# Nanobody side chains at the surface of a bacterial toxin

The target is a bacterial toxin: MLSYRLSKRAEKDLGNIAVYSIQNFGLRQARLYRDGLFKTFDMICEFPMIGSDQNHIKKNVRRQVYESHSIYYRIDANAIFILRILGPGEDPLRHLT

The starting nanobody, numbered sequentially along its chain: QVQLQESGGGLVQPGGSLRLSCAASGFTLSVLGSYWVRQAPEKGLEWVSVITGDGGNTYYADSVKGRFTVSRDNAKNTLYLQMNSLKPEDAAQYYCAKIVFTSSYRLDDVRGQGTQVTVSS

Here is the predicted structure of the unmutated complex.
Amino acid sequence: MLSYRLSKRAEKDLGNIAVYSIQNFGLRQARLYRDGLFKTFDMICEFPMIGSDQNHIKKNVRRQVYESHSIYYRIDANAIFILRILGPGEDPLRHLT
Amino acid sequence: QVQLQESGGGLVQPGGSLRLSCAASGFTLSVLGSYWVRQAPEKGLEWVSVITGDGGNTYYADSVKGRFTVSRDNAKNTLYLQMNSLKPEDAAQYYCAKIVFTSSYRLDDVRGQGTQVTVSS
């Protein structure tokens, strides 16, 4: 099973998601959403090819959906590299380039 | 190890003001967000305010909007909650919390021991 790393932009995406979910849904639901998101990261590490191919946006980028967010990642030699975690209305062409 | 210590609570009359402080100590990898929560007797935790790690976005619960202001001093690793126009329903134990990004690439919430706010009725 590979490990994962996050880009600096993905770390910021994660922080914004955590804060916004508290504001919109409260502490309990924000925790549940966060837990599911990290479980999805683990699933990508176990099955790196599970995400859909995104060659139309950027070569070697894959996309896995969790609820209202899309996890964009690439498969490096020794790790999964999570590039972005984009929400509804965020254009991957604008945010991945 | 990150530790948080709240202070500045006390007894205040309705309409009064208090300023809570939350001092952080220890090493941390990354703070992605900070928030204040409160707990009144026989009630669950209620979030009061939340701020992103870069300070770019700040949010307040409807019950405190216009009366409470969250701020921070990064040089002192301190988060503040200015509470104005206090009401009896604001009486609670107030906790600060930080959402940290750990070296194992997970999020964790660190919470202090709290400080008591009492509003005379």
């Amino acid at each position: 099973m590979l490990s994962y790393r996050l880009s600096k932009r993905a770390e910021k995406d994660l922080g914004n998601i955590a804060v916004y979910s508290i504001q919109n849904f409260g502490l309990r639901q924000a925790r549940l959403y966060r837990d599911g998101l990290f479980k999805t990261f683990d699933m990508i590490c176990e099955f790196p090819m599970i995400g859909s191919d995104q060659n139309h946006i950027k070569k070697n980028v894959r996309r896995q959906v969790y609820e209202s967010h899309s996890i964009y990642y690439r498969i490096d030699a020794n790790a999964i590299f999570i590039l972005r975690i984009l929400g509804p209305g965020e254009d991957p062409l604008r945010h991945l380039t | 190890q990150v530790q948080l210590q709240e202070s500045g609570g006390g007894l205040v009359q309705p309409g009064g003001s208090l300023r809570l402080s939350c001092a952080a100590s220890g090493f941390t990898l990354s703070v992605l967000g900070s928030y204040w929560v409160r707990q009144a007797p026989e009630k669950g935790l209620e979030w009061v305010s939340v701020i992103t790690g870069d300070g770019g976005n700040t949010y307040y619960a409807d019950s405190v909007k216009g009366r409470f202001t969250v701020s921070r001093d990064n040089a002192k690793n301190t988060l503040y909650l200015q509470m104005n126009s206090l009401k009896p329903e604001d009486a609670a134990q107030y906790y600060c919390a930080k959402i940290v990004f750990t070296s194992s690439y997970r999020l964790d919430d660190v919470r202090g021991q709290g400080t008591q706010v009492t509003v005379s009725s």

All structures and outcomes here are computed predictions, not laboratory measurements.

## CDR3 and CDR1 along the target's helices

What happens when the binder's CDR3 takes Ile99 to Phe, Arg106 to Pro and Leu107 to Ile? Ile99 grazes the target's Ala18, Ile22 and Arg34. Arg106 rests on target Phe38 and forms a salt bridge with Asp42, while Leu107 lies against target Leu14, Arg34 and Phe38.

Predicted binding is greatly reduced, and the mutant cannot be placed reliably on the target. Proline cannot keep the salt bridge and may distort the loop, though any of the replacements could contribute. The starting design remains the parent, the best design so far and the basis for the next mutant.

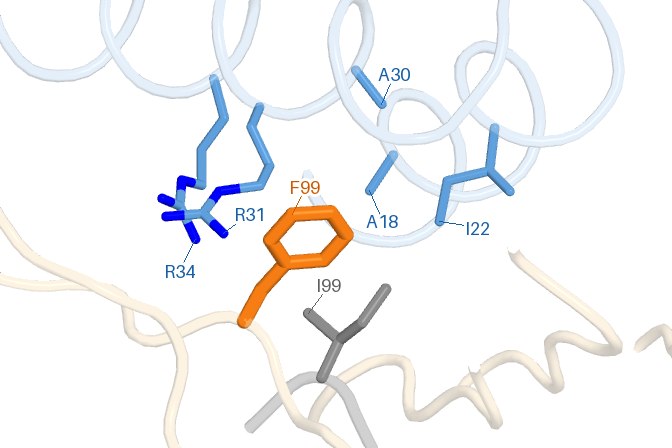
Ile99 to Phe, with the old side chain gray, the new one orange, and target Ala18, Ile22, Ala30, Arg31 and Arg34 blue. Each close-up shows one of several predicted models, with close polar atoms joined by dashes; a bond that most other predictions lack is treated as absent in the text.

How does the binder fare with Tyr35 to Phe and Phe101 to Asn? Tyr35, in CDR1, contacts the target's Ile22 and Leu27, and Phe101, in CDR3, covers its Leu6, Glu11 and Leu14.

The pair sharply reduces predicted binding and leaves the pose uncertain. A small polar asparagine probably suits the target's leucines poorly, but its effect cannot be separated from the loss of the tyrosine hydroxyl.

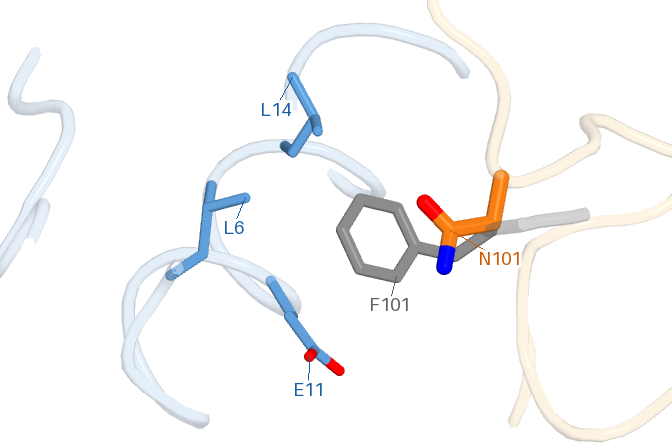
Phe101 to Asn, overlaid on the parent's pose beside target Leu6, Glu11 and Leu14.

What does Ser30 to Arg do alone? This CDR1 serine only brushes the target's Glu11.

Predicted binding is improved, and this mutant becomes the parent. Arg30 lies against Glu11 and forms a salt bridge with it, while binder Ile99 settles onto target Ala18. The long, positive side chain likely helps by reaching a carboxylate that serine can hardly touch.

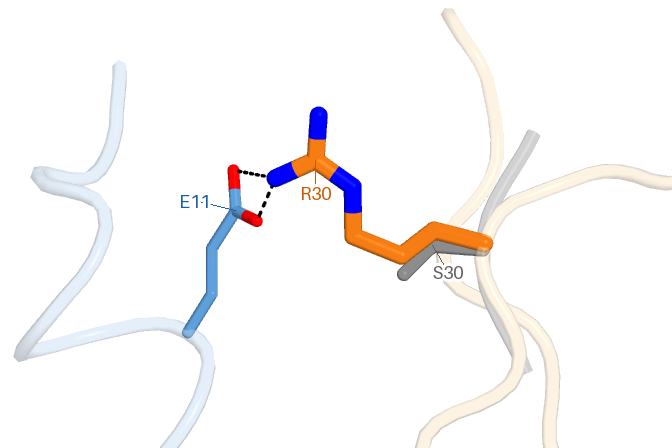
Ser30 to Arg next to target Glu11.

What follows from Leu32 to His, Tyr35 to Phe and Tyr105 to Gly? In CDR1, Leu32 sits over target Gly15, and Tyr35 over target Ile22 and Leu27. Tyr105, in CDR3, lies along the target's strand at Tyr4 and Arg5, with a backbone hydrogen bond to Tyr4.

Predicted binding is much reduced, and no dependable pose emerges. Glycine may loosen the backbone that pairs with the strand, and histidine may fit poorly against the helix, but neither idea is tested separately.

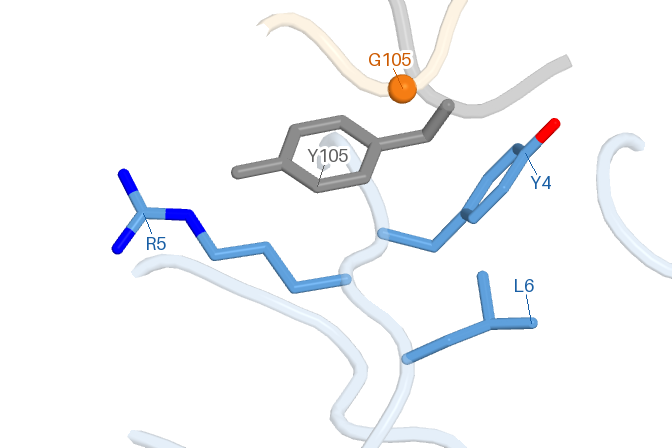
Tyr105 to Gly, overlaid on the parent's pose beside target Tyr4, Arg5 and Leu6.

What is the effect of Tyr35 to Val, Asp54 to Glu and Asp109 to Gln? Tyr35 contacts target Ile22 and Leu27. The aspartates form salt bridges, Asp54 in CDR2 with target Lys12 and Asp109 in CDR3 with target Arg34.

This combination strongly reduces predicted binding, leaving no trustworthy contacts to inspect. Glutamate keeps the charge at position 54, so the lost ring at 35 and the lost charge at 109 seem the likelier causes.

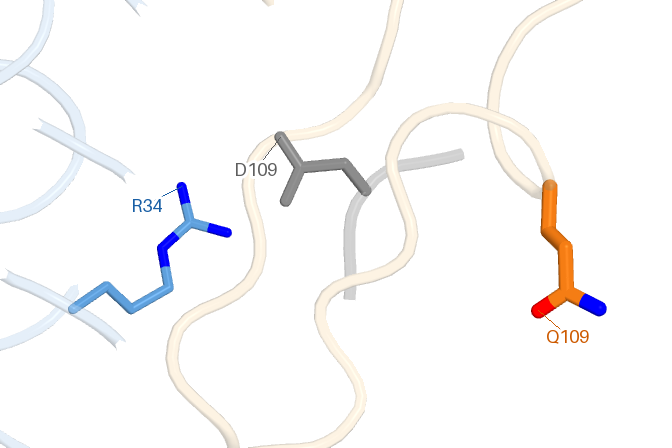
Asp109 to Gln, overlaid on the parent's pose beside target Arg34.

How do Arg30 to Thr, Leu32 to Phe and Tyr59 to Gln act together? Arg30 pairs with target Glu11, Leu32 covers target Gly15, and Tyr59, in CDR2, spans the target's Val19, Tyr20 and Gln23.

Predicted binding is reduced by a wide margin, and the binder's placement is unclear. Threonine gives up the salt bridge, phenylalanine may crowd the helix, and glutamine offers less nonpolar surface than tyrosine. Their shares in the loss are unknown.

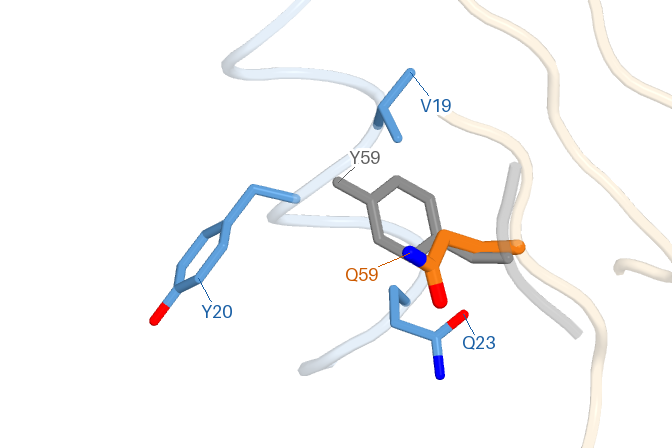
Tyr59 to Gln with target Val19, Tyr20 and Gln23.

What if Tyr35 to Phe comes with Arg106 to Ala? The tyrosine meets target Ile22 and Leu27, and the arginine meets target Phe38 and Asp42.

The mutant has greatly reduced predicted binding and no reliable pose. Alanine lacks both the reach and the charge of arginine, which could explain the result. Still, every mutant carrying Phe35 has fared badly, so the hydroxyl may matter too.

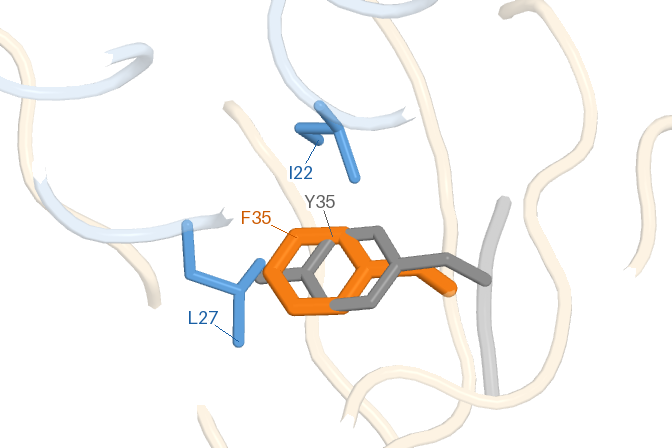
Tyr35 to Phe with target Ile22 and Leu27.

## CDR2 and the length of CDR3

Does Thr52 to Asn make a difference? In the parent, this CDR2 threonine rests on the target's Val19.

Predicted binding is essentially unchanged, and the parent is kept. Asn52 only skims target Asn16 and Val19, and binder Arg30 loses its close packing against target Glu11. The threonine's contact appears to contribute little.

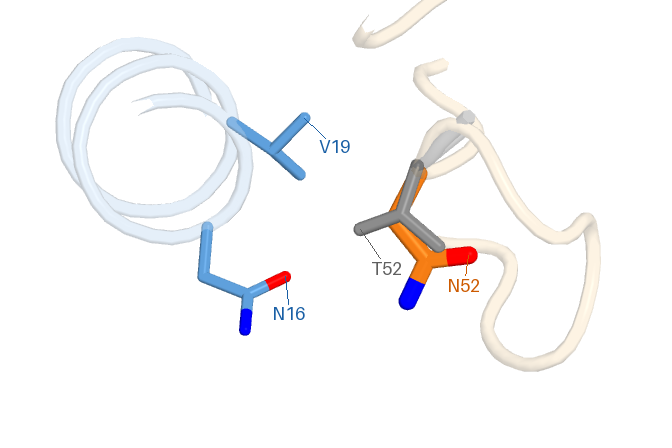
Thr52 to Asn with target Asn16 and Val19.

What about Tyr105 to Asn? The binder's tyrosine leans on target Tyr4 and Arg5, and its backbone hydrogen-bonds to Tyr4.

This leaves predicted binding about the same, so the replacement is not adopted. Asn105 keeps the backbone bond and the packing with Tyr4, loses the Arg5 contact, and adds a hydrogen bond to the backbone of Tyr4. The new bond may offset the missing ring.

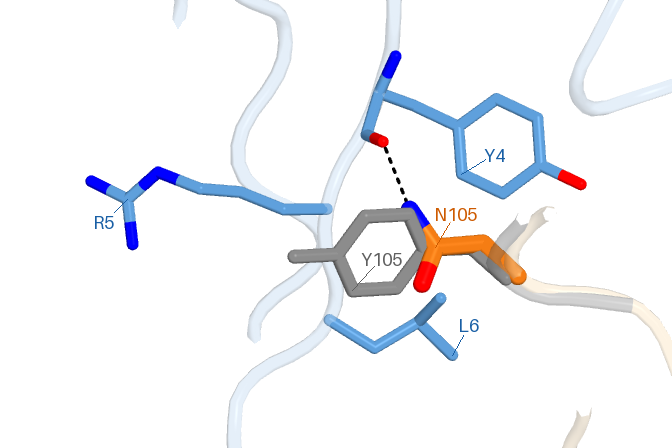
Tyr105 to Asn with target Tyr4, Arg5 and Leu6.

How does the binder respond to Asp109 to Gly? The aspartate forms a salt bridge with the target's Arg34.

Predicted binding is severely reduced by this replacement alone, and the pose becomes uncertain. Loss of the charge pair is the simplest explanation, although glycine could also make CDR3 more flexible.

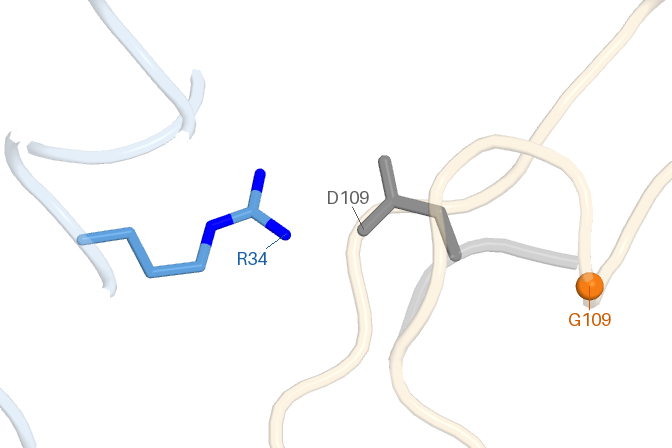
Asp109 to Gly, overlaid on the parent's pose beside target Arg34.

What comes of Gly33 to Asn with Phe101 to Asn? Gly33, in CDR1, lies just within reach of target Val19, while Phe101 covers target Leu6, Glu11 and Leu14.

Together they greatly reduce predicted binding, with no convincing placement of the binder. Both mutants carrying Asn101 fare poorly, consistent with a need for a nonpolar group there. There may also be little room for a side chain at position 33.

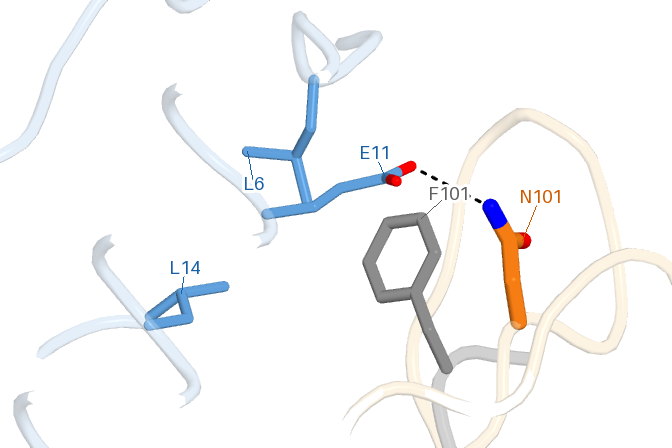
Phe101 to Asn with target Leu6, Glu11 and Leu14.

What does Asp109 to Ser do? It puts a small polar side chain where the binder's aspartate pairs with target Arg34.

Predicted binding is strongly reduced. Ser109 makes no lasting contact with the target, although the binder's framework Trp47 gains a hydrogen bond to the backbone of target Ile22. Since serine and glycine each cause a large loss, the missing negative charge is a likelier cause than flexibility alone.

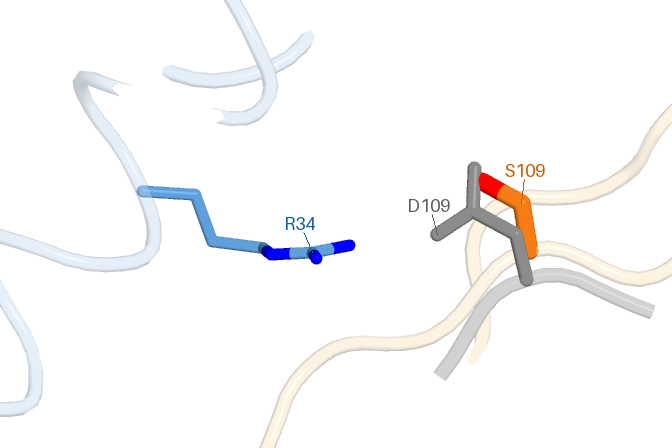
Asp109 to Ser with target Arg34.

What happens with Arg30 to Ser and Tyr105 to Asp? Arg30 has its salt bridge with target Glu11, and Tyr105 lies along target Tyr4 and Arg5.

A large reduction in predicted binding follows. Ser30 scarcely reaches Glu11, and Asp105 keeps only the backbone hydrogen bond to Tyr4. Undoing the earlier gain at position 30 probably explains part of the loss, and the missing packing along the strand may add to it.

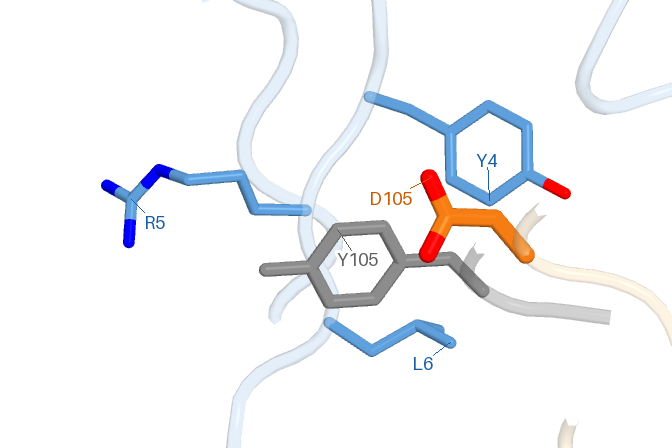
Tyr105 to Asp with target Tyr4, Arg5 and Leu6.

## Around the target's Val19, Phe38 and Leu6

How do Thr52 to Asn and Arg106 to Tyr combine? Thr52 touches target Val19, while Arg106 lies on target Phe38 and pairs with Asp42.

Predicted binding is reduced. Tyr106 keeps the Phe38 contact without the salt bridge, Asn52 grazes target Asn16 and Val19, and binder Leu45 gains contact with target Leu27. Because Asn52 alone makes little difference, the lost charge pair at position 106 is the likely cause.

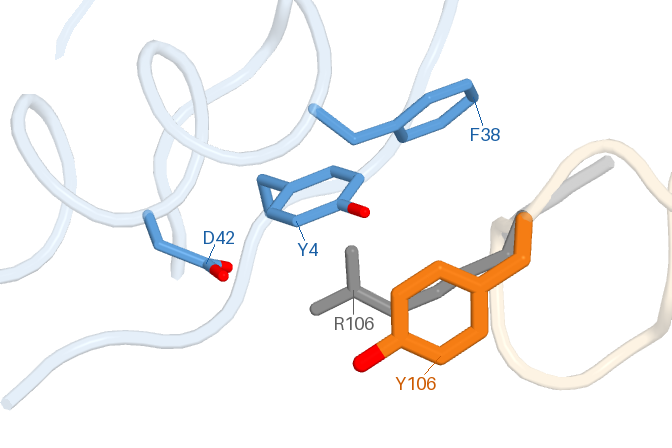
Arg106 to Tyr with target Tyr4, Phe38 and Asp42.

What results from Tyr35 to Ser and Val50 to Leu? Tyr35 contacts the target's Ile22 and Leu27, and Val50, in CDR2, contacts its Val19 and Ile22.

Predicted binding is heavily reduced, and the complex cannot be modelled with confidence. Serine may leave a gap over this nonpolar patch while leucine crowds it, though either replacement could be responsible.

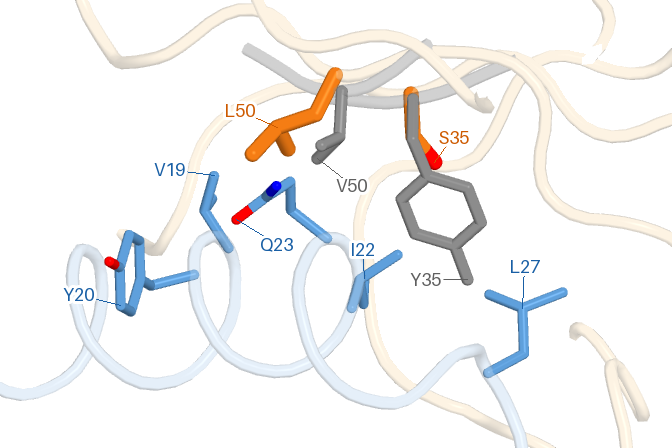
Val50 to Leu and Tyr35 to Ser, overlaid on the parent's pose beside target Val19, Tyr20, Ile22, Gln23 and Leu27.

What about Arg106 to His with Asp109 to Gln? In the parent, Arg106 engages target Phe38 and Asp42, and Asp109 engages target Arg34.

These replacements sharply reduce predicted binding and yield no reliable pose. Glutamine is neutral and histidine mostly so, which probably removes both salt bridges. That reading agrees with the other mutants at these positions.

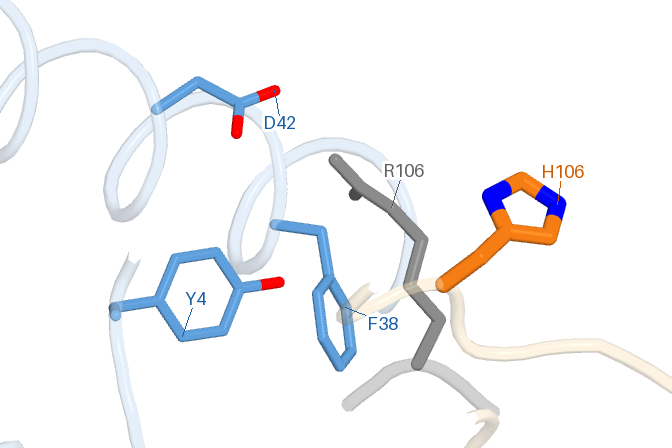
Arg106 to His with target Tyr4, Phe38 and Asp42.

How does the binder fare with Thr52 to Asn, Asn57 to Leu and Tyr105 to Asn? Thr52 rests on target Val19, Asn57 in CDR2 has no stable target contact, and Tyr105 lies along target Tyr4 and Arg5.

Predicted binding is improved, and all three replacements pass into the new parent. Leu57 lies against target Asn16, and Asn52 hydrogen-bonds to that residue while contacting Val19. Asn105 retains the packing and backbone bond with Tyr4 and adds a bond to its backbone. Neither asparagine helps alone, so Leu57 may make the difference, either directly or by steadying Asn52.

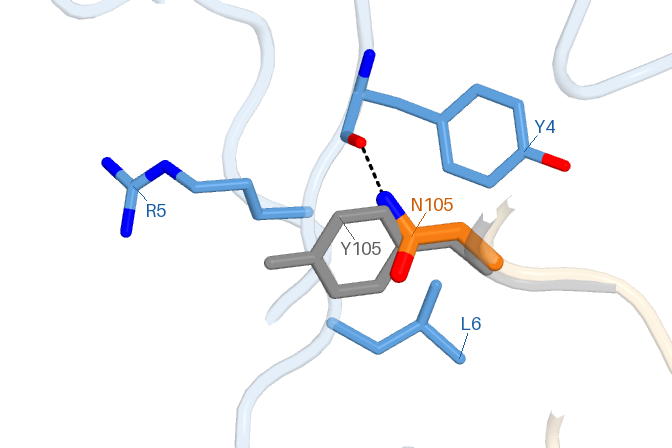
Tyr105 to Asn beside target Tyr4, Arg5 and Leu6.

What is the effect of Tyr59 to His and Arg106 to Glu? Tyr59 spans target Val19, Tyr20 and Gln23, and Arg106 meets target Phe38 and Asp42.

Against the new parent, predicted binding is greatly reduced. His59 holds only Gln23, now with a hydrogen bond, while Glu106 loses the salt bridge and hardly reaches Phe38. Binder Val50 gains contact with target Ile22, but Asn52 and Leu57 lose their packing against target Val19 and Asn16, respectively. Repulsion from Asp42 and a looser CDR2 could both contribute.

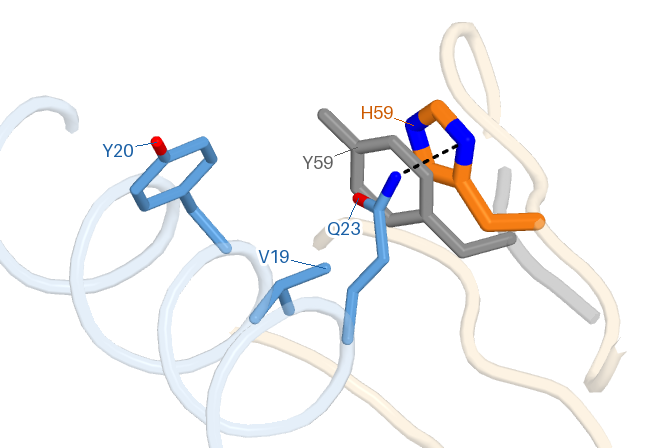
Tyr59 to His with target Val19, Tyr20 and Gln23.

What follows from Phe101 to Leu and Ser104 to Arg in CDR3? Phe101 covers target Leu6, Glu11 and Leu14, while Ser104 only brushes target Tyr4.

The pair improves predicted binding and is carried forward. Leu101 keeps Leu6 and Glu11 but gives up Leu14, Arg104 still only brushes Tyr4, and binder Asn105 gains contact with target Leu6. The smaller leucine may let the loop settle against the strand, but the contacts do not clearly explain the gain or show which replacement supplies it.

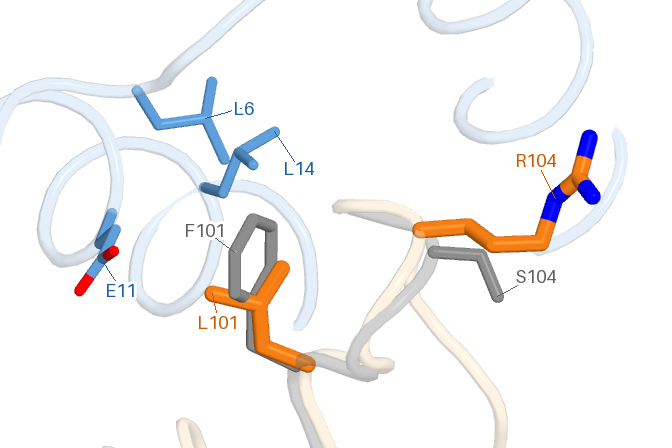
Phe101 to Leu and Ser104 to Arg with target Leu6, Glu11 and Leu14.

## The whole interface

This last mutant is the best design overall: QVQLQESGGGLVQPGGSLRLSCAASGFTLRVLGSYWVRQAPEKGLEWVSVINGDGGLTYYADSVKGRFTVSRDNAKNTLYLQMNSLKPEDAAQYYCAKIVLTSRNRLDDVRGQGTQVTVSS

It carries Ser30 to Arg, Thr52 to Asn, Asn57 to Leu, Phe101 to Leu, Ser104 to Arg and Tyr105 to Asn. Predicted binding is greatly improved over the start, and the interface is modelled with confidence.

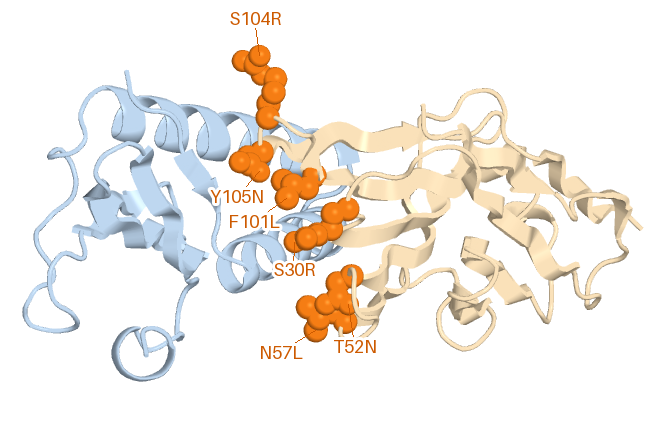
The final complex, with the target pale blue, the binder pale orange and the side chains that differ from the start as orange spheres.

The predictions favor a binder that complements the charges on the target's helices. The clearest cases are Asp109 opposite target Arg34 and Arg30 opposite target Glu11, even with the target's positive Lys8 nearby. Arg106 appears to suit both target Phe38 and Asp42. Asp54 pairs with target Lys12, though its contribution is never tested alone.

The favored designs also cover the target's nonpolar surface. Binder Tyr35, Val50 and Tyr59, with framework Val37 and Trp47, surround target Val19, Ile22 and Leu27, while Leu32 covers target Gly15 and Leu107 meets target Phe38. Position 101 appears to need a hydrophobic side chain such as leucine or phenylalanine. At 105, either tyrosine or asparagine can lie against target Tyr4 while keeping the backbone bond, and Asn52 with Leu57 offers a way to engage target Asn16.

Above all, the predictions argue against removing the negative charge at binder position 109. With less certainty, because the replacements come in combinations, they also disfavor a neutral or acidic residue at 106, asparagine at 101, glycine or aspartate at 105, and giving up the tyrosines at 35 and 59.